# Lecture Notes: Replacing Residues in a Minibinder Against a Bacteroides Protein

The target is a DUF4751 domain-containing protein from Bacteroides, and the binder is a small single-chain protein.

Target sequence: MGKQWFVFTSLENSQETKTASPYLDYLTWNTKGRWTAEYKDGEFYHYENGAKDKCHTDSILNYISDAGENWQMKIEGDHFVHAPNGDYSCAHTDTVMHYIGWGGRKWRAELLTLIDGLHPDLNGDEPLVYPEGMLLKADAAAEVYLVQLGSRHHIPNPDVYFALFPAWDKITVKSQEEVNAIPLGIPLSLDACLIKADDSDPVYLSTNGVKSHIQSVEDFNKVGFDWNKIKVMSPAEVDAIPTAPEYEIANW

Starting binder sequence: MDEYLFQFFIEGKHEGKPIIAFVLVFRNEEGNVYPVIYVYDENYVQFEEVPEQVELDAYDILSFLFPR

Structure prediction before any mutation:
């Protein structure tokens, strides 16, 4: 089982700023200091800020609420269990945690529910990847997304779509809730394209000034990319584009 | 060549209307981490200039992810 991701909403600005990360950065009341935590395999891994090699693990996280109160939390299934001052006789279950990060900023955290084959796991877990899950839309919505590295990326119009794909037949339809569970990534740029150097075999998806290697013929075909749309260019032109982490179907 | 690390998003409002920003995070050859920010309205129309509050939020989140 991979790392748990969290969705964070800022409680400090009028824009309701949201982001997602596998890391919780929090102020704690019981040991004083600033801490970063990740959750995997039923345990929090706590890293003291500024301590490169210090880590301790347990199933709890002691946090300071957005109201300045001392709480303890653990994750059970798809919910948080919150205990004031660590007193579980007064605990309650919720889908949110309101807390203060180590920068003093107030946040609301929610659990990001991962769909099978969608693991933004930077530590190398290898889930099975669904080829019909890579092009994705909600039943009642018009927006089509390409799922890449754990994020859903809006394909802004049919011209961009047909720059990459030959037909509509690989689009997987899900509920709006299932689509929304995948964190948003940047929309494909209007110039999104498939590229390769004229002297080598690797093919990349190039968009937004970044290129992502499509690691195999199998991956290329599973996503449904169009072999006839690959643009051939010089090695220097390809090398000038920064490379994203490997585009692996198996590691979505 | 600068290294692309990852991206994240910011959902918010600008002048009362919904926006979403995407922050692409890079590391330069000197090891400094910096963002490139793209902002879209509810119709996926990209802003020509990044609103100041969005830029501030992006740097707050970066300091959250890459503490000094």
């Amino acid at each position: 089982m991979g790392k748990q991701w969290f969705v964070f909403t800022s409680l400090e600005n009028s824009q309701e700023t949201k982001t997602a990360s596998p890391y919780l950065d929090y102020l704690t009341w019981n040991t004083k200091g600033r801490w970063t935590a990740e959750y995997k395999d039923g345990e929090f891994y706590h890293y003291e800020n500024g301590a490169k090699d210090k880590c301790h693990t347990d199933s709890i996280l002691n946090y300071i609420s957005d109201a300045g109160e001392n709480w303890q939390m653990k994750i059970e299934g798809d919910h948080f269990v919150h205990a004031p001052n660590g007193d579980y006789s007064c605990a309650h279950t919720d889908t949110v945690m309101h807390y203060i990060g180590w920068g003093g900023r107030k946040w609301r955290a929610e659990l990001l529910t991962l769909i099978d084959g969608l693991h933004p796991d930077l530590n190398g877990d290898e889930p099975l990847v669904y080829p019909e899950g890579m092009l994705l839309k909600a039943d009642a919505a018009a927006e089509v997304y390409l799922v890449q590295l754990g994020s859903r990326h809006h394909i802004p119009n049919p011209d961009v779509y047909f720059a990459l794909f030959p037909a509509w037949d690989k689009i997987t339809v899900k509920s709006q809730e299932e689509v929304n569970a995948i964190p948003l990534g940047i929309p494909l740029s209007l110039d999104a394209c498939l590229i390769k150097a004229d002297d080598s075999d690797p093919v990349y998806l190039s968009t937004n000034g970044v290129k992502s290697h499509i690691q195999s013929v199998e991956d290329f075909n599973k996503v449904g990319f169009d072999w006839n749309k690959i643009k051939v260019m010089s090695p220097a032109e390809v090398d000038a584009i920064p490379t994203a982490p490997e585009y692996e179907i198996a590691n979505w | 060549m600068d290294e692309y690390l990852f991206q994240f998003f910011i959902e918010g409002k600008h002048e009362g209307k919904p926006i979403i920003a995407f922050v692409l995070v890079f590391r330069n050859e000197e090891g400094n981490v910096y963002p490139v920010i793209y902002v879209y309205d509810e119709n996926y129309v990209q802003f020509e200039e990044v609103p100041e509050q969005v830029e501030l939020d992006a740097y707050d989140i970066l300091s959250f992810l890459f503490p000094r």

Nothing here was tested at the bench: every structure and every effect described is a computed prediction.

## Round 1: I to V at position 20

I20 sat on the binder's second strand, where its side chain rested against the target's L184. The replacement trimmed it slightly while keeping it greasy.

The change was predicted to be harmless, with no real difference either way, so the working design stayed as it was. V20 only grazed L184. Elsewhere, the binder's M1 gained contact with the target's D239, and F9 moved from L184 to A20. Valine is nearly as water-avoiding as isoleucine, which probably explains why so little changed.

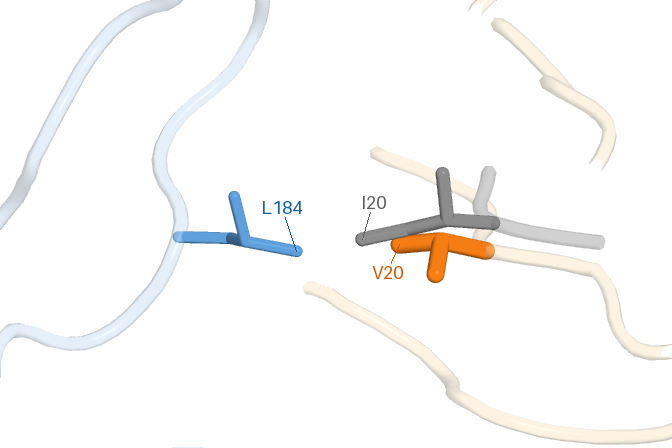
Close-up of I to V at position 20, with the old side chain in gray, the new one in orange and the target's L184 in blue. Dashes in these pictures mark polar contacts in a single prediction; only those that persist from model to model count as bonds in the text.

## Round 2: L to W at position 24 and F to L at position 64

L24, on the second strand, lay against the target's I186. F64, on the helix, reached the target's F8 and D25. One replacement added bulk and the other removed an aromatic ring.

The pair was disfavored by the calculation, and neither replacement was kept. The model did not settle on a trustworthy placement, so no new contacts can be read. Tryptophan may have been too large, or leucine too small, but the two changes were never separated.

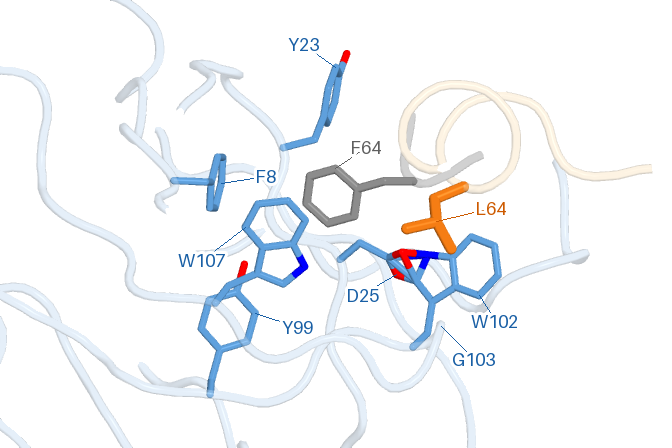
Close-up of F to L at position 64, with the variant laid onto the earlier design's pose and the target's F8, Y23, D25, Y99, W102, G103 and W107 drawn.

## Round 3: F to I at position 26, Y to S at position 44 and I to L at position 61

F26, on the second strand, covered the target's V210 and P242. Y44, in a loop, touched P187. I61, on the helix, sat against T19 and W107.

This trio was inferior by the score, and the working design was again unchanged. No reliable pose emerged. Two of the changes removed an aromatic ring, which may have cost greasy contact, though the blame cannot be divided among the three.

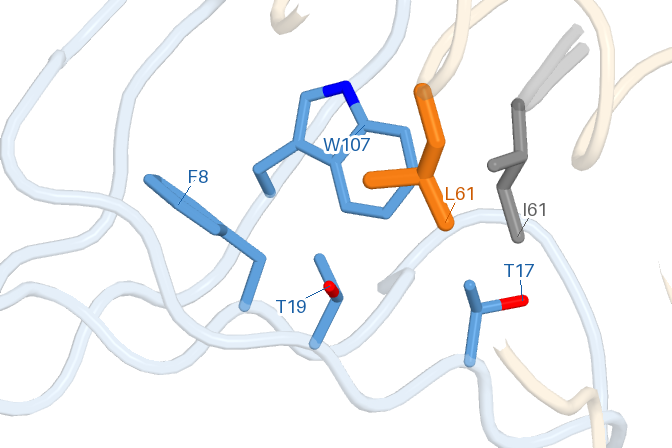
Close-up of I to L at position 61, with the target's F8, T17, T19 and W107 drawn.

## Round 4: G to S at position 12

G12 lay near the end of the binder's first strand and made only slight contact with the target's Q15. Serine added a small polar side chain.

The modelled interaction got stronger, and S12 was carried forward. Yet S12 itself held no steady contact with the target. The whole pose shifted, and the backbone of the binder's L56 gained a hydrogen bond to the target's R105. The contacts do not show how a change at position 12 brought this about.

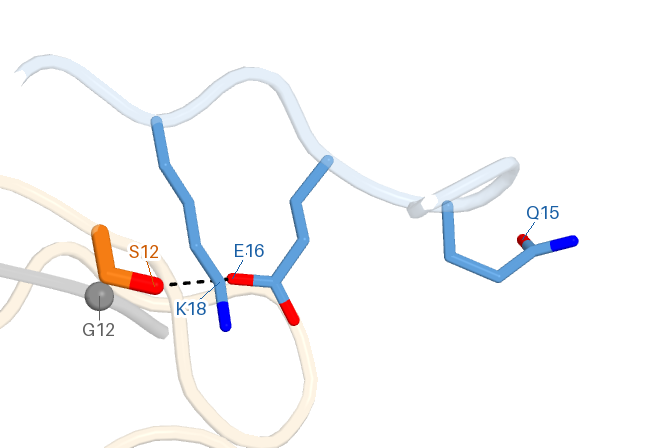
Close-up of G to S at position 12, with the target's Q15, E16 and K18 drawn.

## Round 5: Y to T at position 4

Y4, on the first strand, spread its ring over the target's V210 and A244. Threonine is much smaller and has no ring.

The result was a large predicted loss, and Y4 was retained. The model gave no dependable placement for the variant. Because this replacement was made alone, the loss can be tied to it: threonine was probably too small to cover a greasy patch that the tyrosine ring had filled.

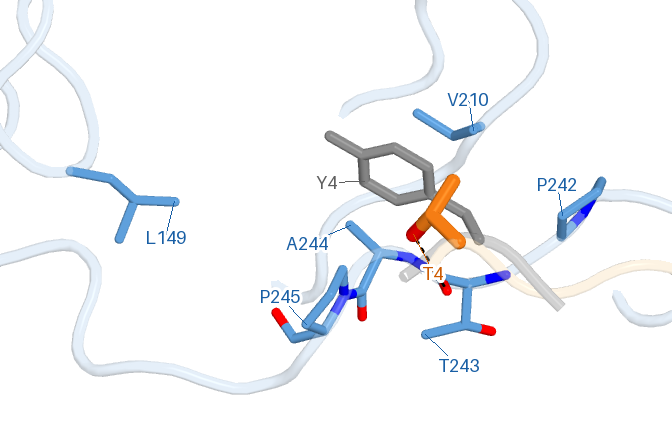
Close-up of Y to T at position 4, with the target's L149, V210, P242, T243, A244 and P245 drawn.

## Round 6: Y to L at position 44

The loop residue Y44 touched the target's H154 and P187. Leucine exchanged the ring and its hydroxyl for a compact, purely greasy side chain.

The replacement was favored by the calculation and joined the working design. L44 kept H154 but traded P187 for L184, a greasy partner that plausibly suits leucine. Elsewhere, Y4 gained a hydrogen bond and contact with the target's E246, Q7 reached Y247, and the binder's L24 lost its contact with I186.

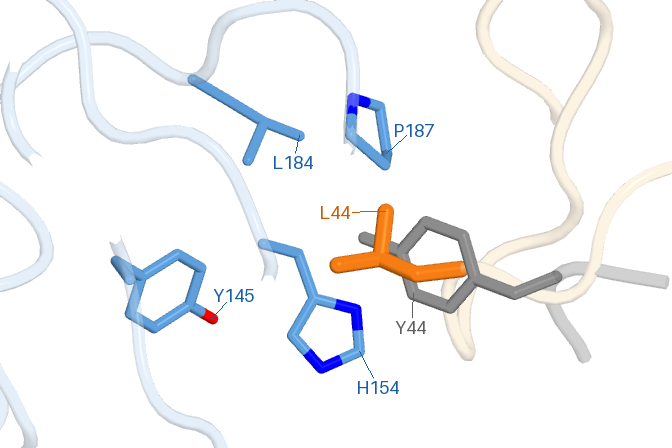
Close-up of Y to L at position 44, with the target's Y145, H154, L184 and P187 drawn.

## Round 7: M to W at position 1 and P to H at position 67

M1, at the start of the chain, lay against the target's A240 and P242. P67, close to the other end, just brushed N62.

Together the replacements were predicted to be strongly harmful, and both were dropped. No pose could be trusted. Tryptophan's bulk may have fitted poorly beside A240 and P242, but the histidine came with it, so this remains a guess.

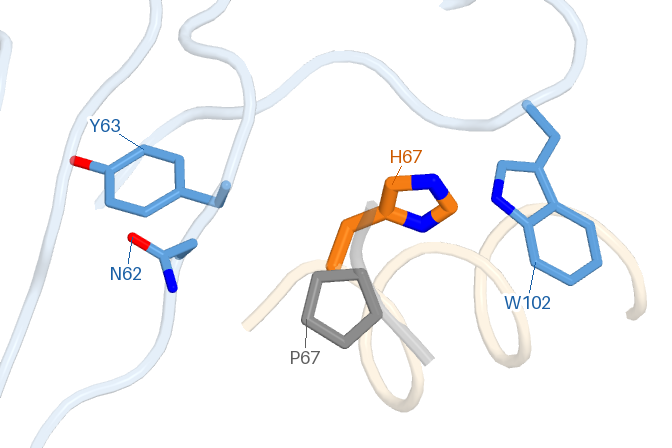
Close-up of P to H at position 67, with the variant laid onto the earlier design's pose and the target's N62, Y63 and W102 drawn.

## Round 8: F to R at position 6, F to Y at position 22 and L to F at position 56

F6, on the first strand, had light contact with the target's Y26 and E246. F22, on the second strand, covered the run from L184 to P187. L56, on the helix, lay against R105 and hydrogen-bonded to it through its backbone.

The trio was far inferior by the score, and the working design stood. The calculation offered no reliable pose. Arginine and tyrosine both brought polarity to formerly greasy positions, a possible cause, but no single change can be held responsible.

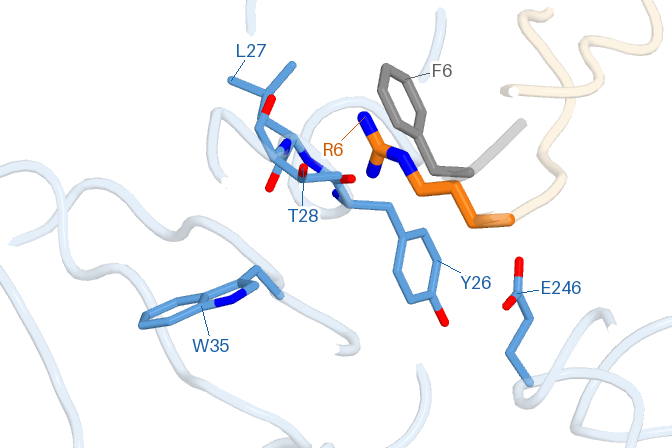
Close-up of F to R at position 6, with the variant laid onto the earlier design's pose and the target's Y26, L27, T28, W35 and E246 drawn.

## Round 9: E to M at position 11 and Y to F at position 59

E11, on the first strand, was loosely placed beside the target's K18. Y59, on the helix, rested against W102. The replacements removed a negative charge and a hydroxyl group.

A large predicted loss followed, and neither was adopted. With no dependable pose, the contacts do not reveal which change mattered more.

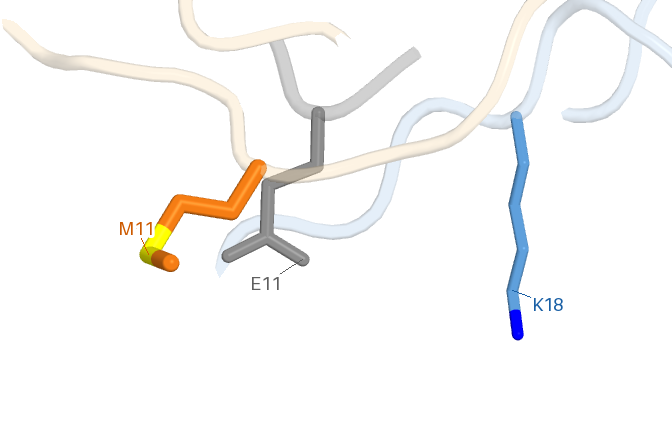
Close-up of E to M at position 11, with the variant laid onto the earlier design's pose and the target's K18 drawn.

## Round 10: F to Y at position 8, F to W at position 26 and L to A at position 44

F8, on the first strand, had no lasting contact with the target at this stage. F26 covered V210 and P242, and L44 touched H154 and L184.

The modelled interaction got much weaker, so all three were set aside. Again no pose was trustworthy. Alanine would have given up most of leucine's greasy surface, which may have contributed, but the effects were not isolated.

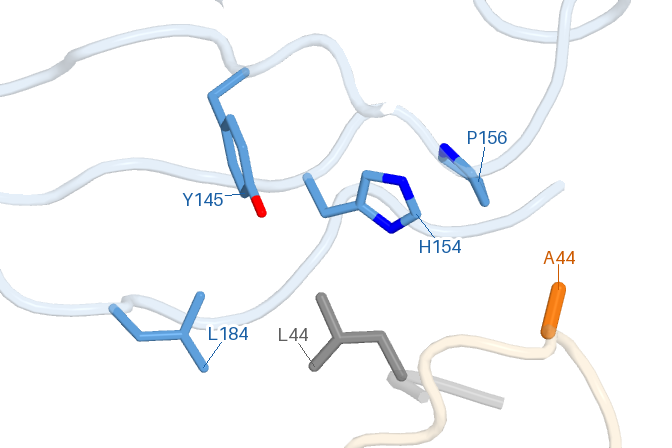
Close-up of L to A at position 44, with the variant laid onto the earlier design's pose and the target's Y145, H154, P156 and L184 drawn.

## Round 11: Q to H at position 53

Q53, at the beginning of the helix, grazed the target's R105. Histidine kept a polar side chain there but added a ring.

The score was essentially level, and the working design did not change. H53 still only grazed R105, which fits a swap of one polar residue for another. Farther away, Y4 lost its contacts with E246, and Q7 lost Y247.

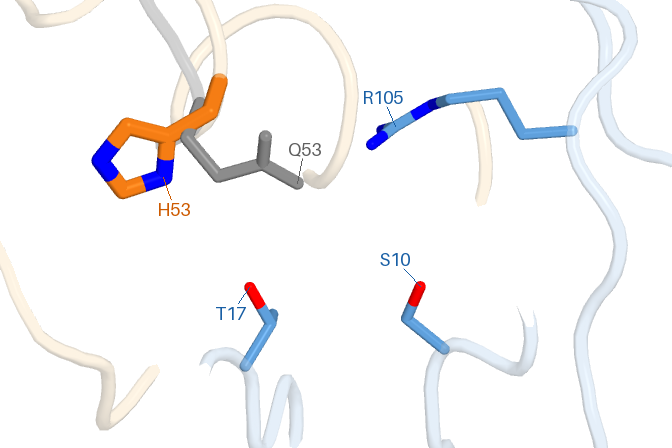
Close-up of Q to H at position 53, with the target's S10, T17 and R105 drawn.

## Round 12: F to K at position 9 and E to N at position 11

Both residues were on the first strand. F9 lay against the target's A20, and E11 had slight contact with K18.

The pair was superior by the score and entered the working design. K9 formed a salt bridge with the target's D121, and its side chain hydrogen-bonded to the backbone of L184. N11 lightly touched E16. The pose shifted, and contacts from Q7, L62 and S63 to the target's Y247, W102 and G101 disappeared. The pairing of opposite charges at K9 and D121 is the likeliest source of the gain, though N11 was not tested separately.

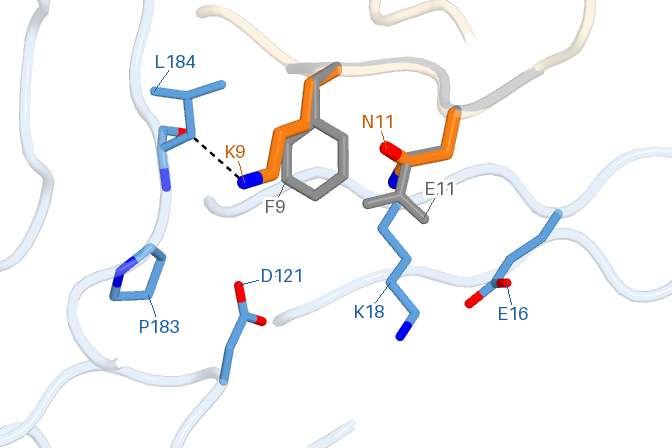
Close-up of F to K at position 9 and E to N at position 11, with the old binder laid onto the new pose and the target's E16, K18, D121, P183 and L184 drawn.

## Round 13: F to N at position 8

In the shifted pose, F8 sat against the target's T19. Asparagine replaced its ring with a small polar group.

This was a predicted loss, and F8 stayed. N8 found no steady partner on the target, and the pose moved again. The likely reason is that asparagine could not supply the greasy surface that phenylalanine had offered.

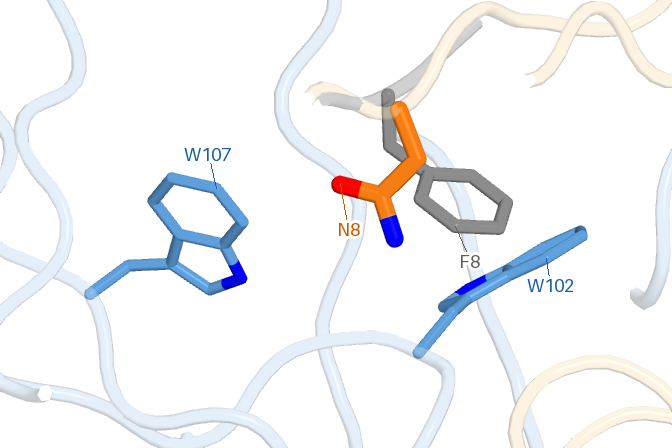
Close-up of F to N at position 8, with the old binder laid onto the new pose and the target's W102 and W107 drawn.

## Round 14: I to V at position 20 and Q to H at position 53

Two earlier replacements returned, now together. I20 only grazed L184, and Q53 had no lasting contact with the target.

This time the combination was predicted to be helpful, and both were carried forward. V20 still grazed L184, and H53 lightly touched R105. M1 gained I241, while the side chain of S63 hydrogen-bonded to the backbone of the target's W102. Each replacement had been neutral alone in an earlier design, so the benefit may have depended on the new surroundings; it cannot be assigned to either one.

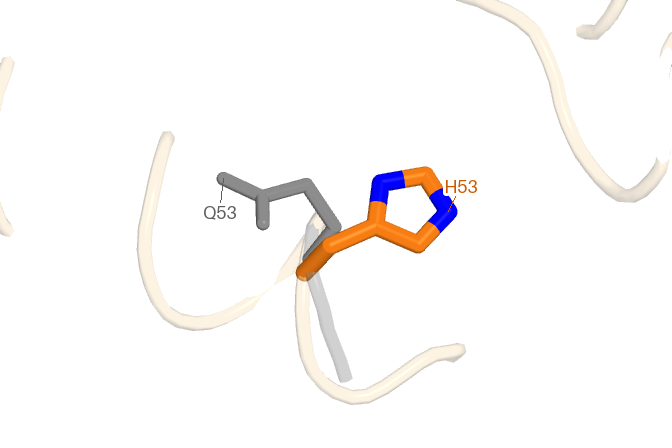
Close-up of Q to H at position 53, with the old binder laid onto the new pose and no target residue close enough to be drawn.

## Round 15: V to T at position 20

V20 had its light contact with L184. Threonine is similar in size but carries a hydroxyl group.

The replacement was disfavored by the calculation, and V20 remained. T20 lost steady contact with the target. L56 also lost its backbone hydrogen bond to R105, and F64 its contact with F80. Since the sizes are close, the added polarity beside greasy L184 is the probable problem.

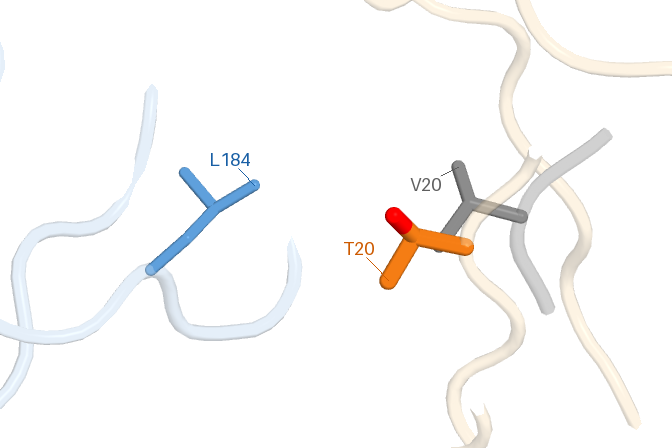
Close-up of V to T at position 20, with the target's L184 drawn.

## Round 16: M to V at position 1, Y to K at position 38 and E to K at position 48

M1 touched the target's D239, A240, I241 and P242. Y38, on the third strand, lay against I186 and N208 and hydrogen-bonded to the backbone of N208. The loop residue E48 had no steady contact.

The trio brought a predicted gain, and all three were kept. V1 held on to A240 and P242, K38 hydrogen-bonded to N208, and K48 still touched nothing steadily. Lysine's polar end plausibly suited N208, but the contacts do not explain the whole gain or divide it.

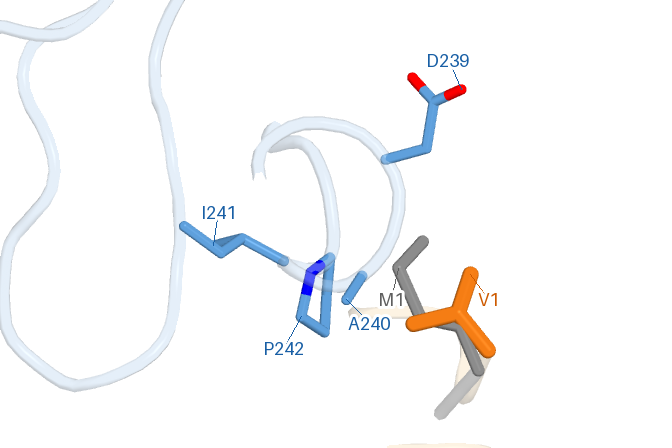
Close-up of M to V at position 1, with the target's D239, A240, I241 and P242 drawn.

## The final design

The working design after this round was the best overall, and was predicted to be far better than the starting binder.

Final binder sequence: VDEYLFQFKINSKHEGKPIVAFVLVFRNEEGNVYPVIKVYDENLVQFKEVPEHVELDAYDILSFLFPR

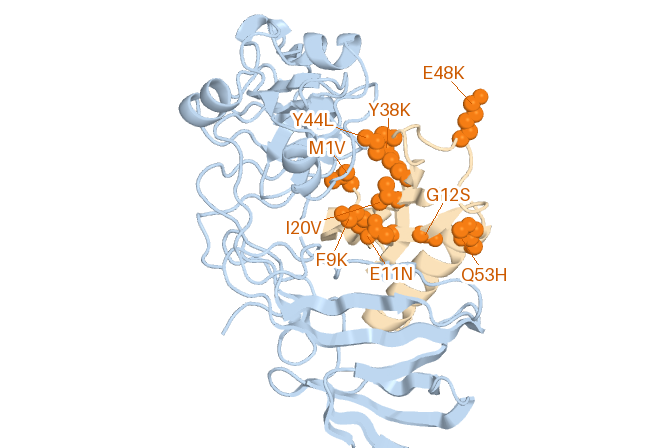
The whole final complex, with the target in pale blue, the binder in pale orange and the side chains that differ from the start as orange spheres.

## What this target wants from a binder

The predictions favored a large aromatic residue at position 4, against the target's V210, A244 and P245; threonine there was strongly disfavored on its own. Phenylalanine was also favored over asparagine at position 8. At position 20, a small greasy residue was preferred to threonine, and at position 44 leucine was preferred to tyrosine.

Greasy side chains also filled much of the rest of the modelled interface. F22 covered L184 to P187, F26 covered V210 and P242, and F64 sat among F8, M73, F80, M97, Y99 and A109. Changes at these three positions fared poorly, but always in company, so keeping them is cautious advice rather than an isolated lesson.

Charge was favored where the target offered a partner. Lysine at position 9 met D121, while the binder's D57 and D60 both paired with R105. R27 paired with D53; none of these last three was varied. E3 sat near D53 with the same charge, an untested weak spot.

The predictions advised against shrinking or polarizing the greasy contacts, and gave reason for caution about added bulk at positions 1, 24 and 26, where tryptophan appeared only in disfavored combinations. They also showed that a replacement's value could depend on its surroundings, as the second test of V20 and H53 suggested.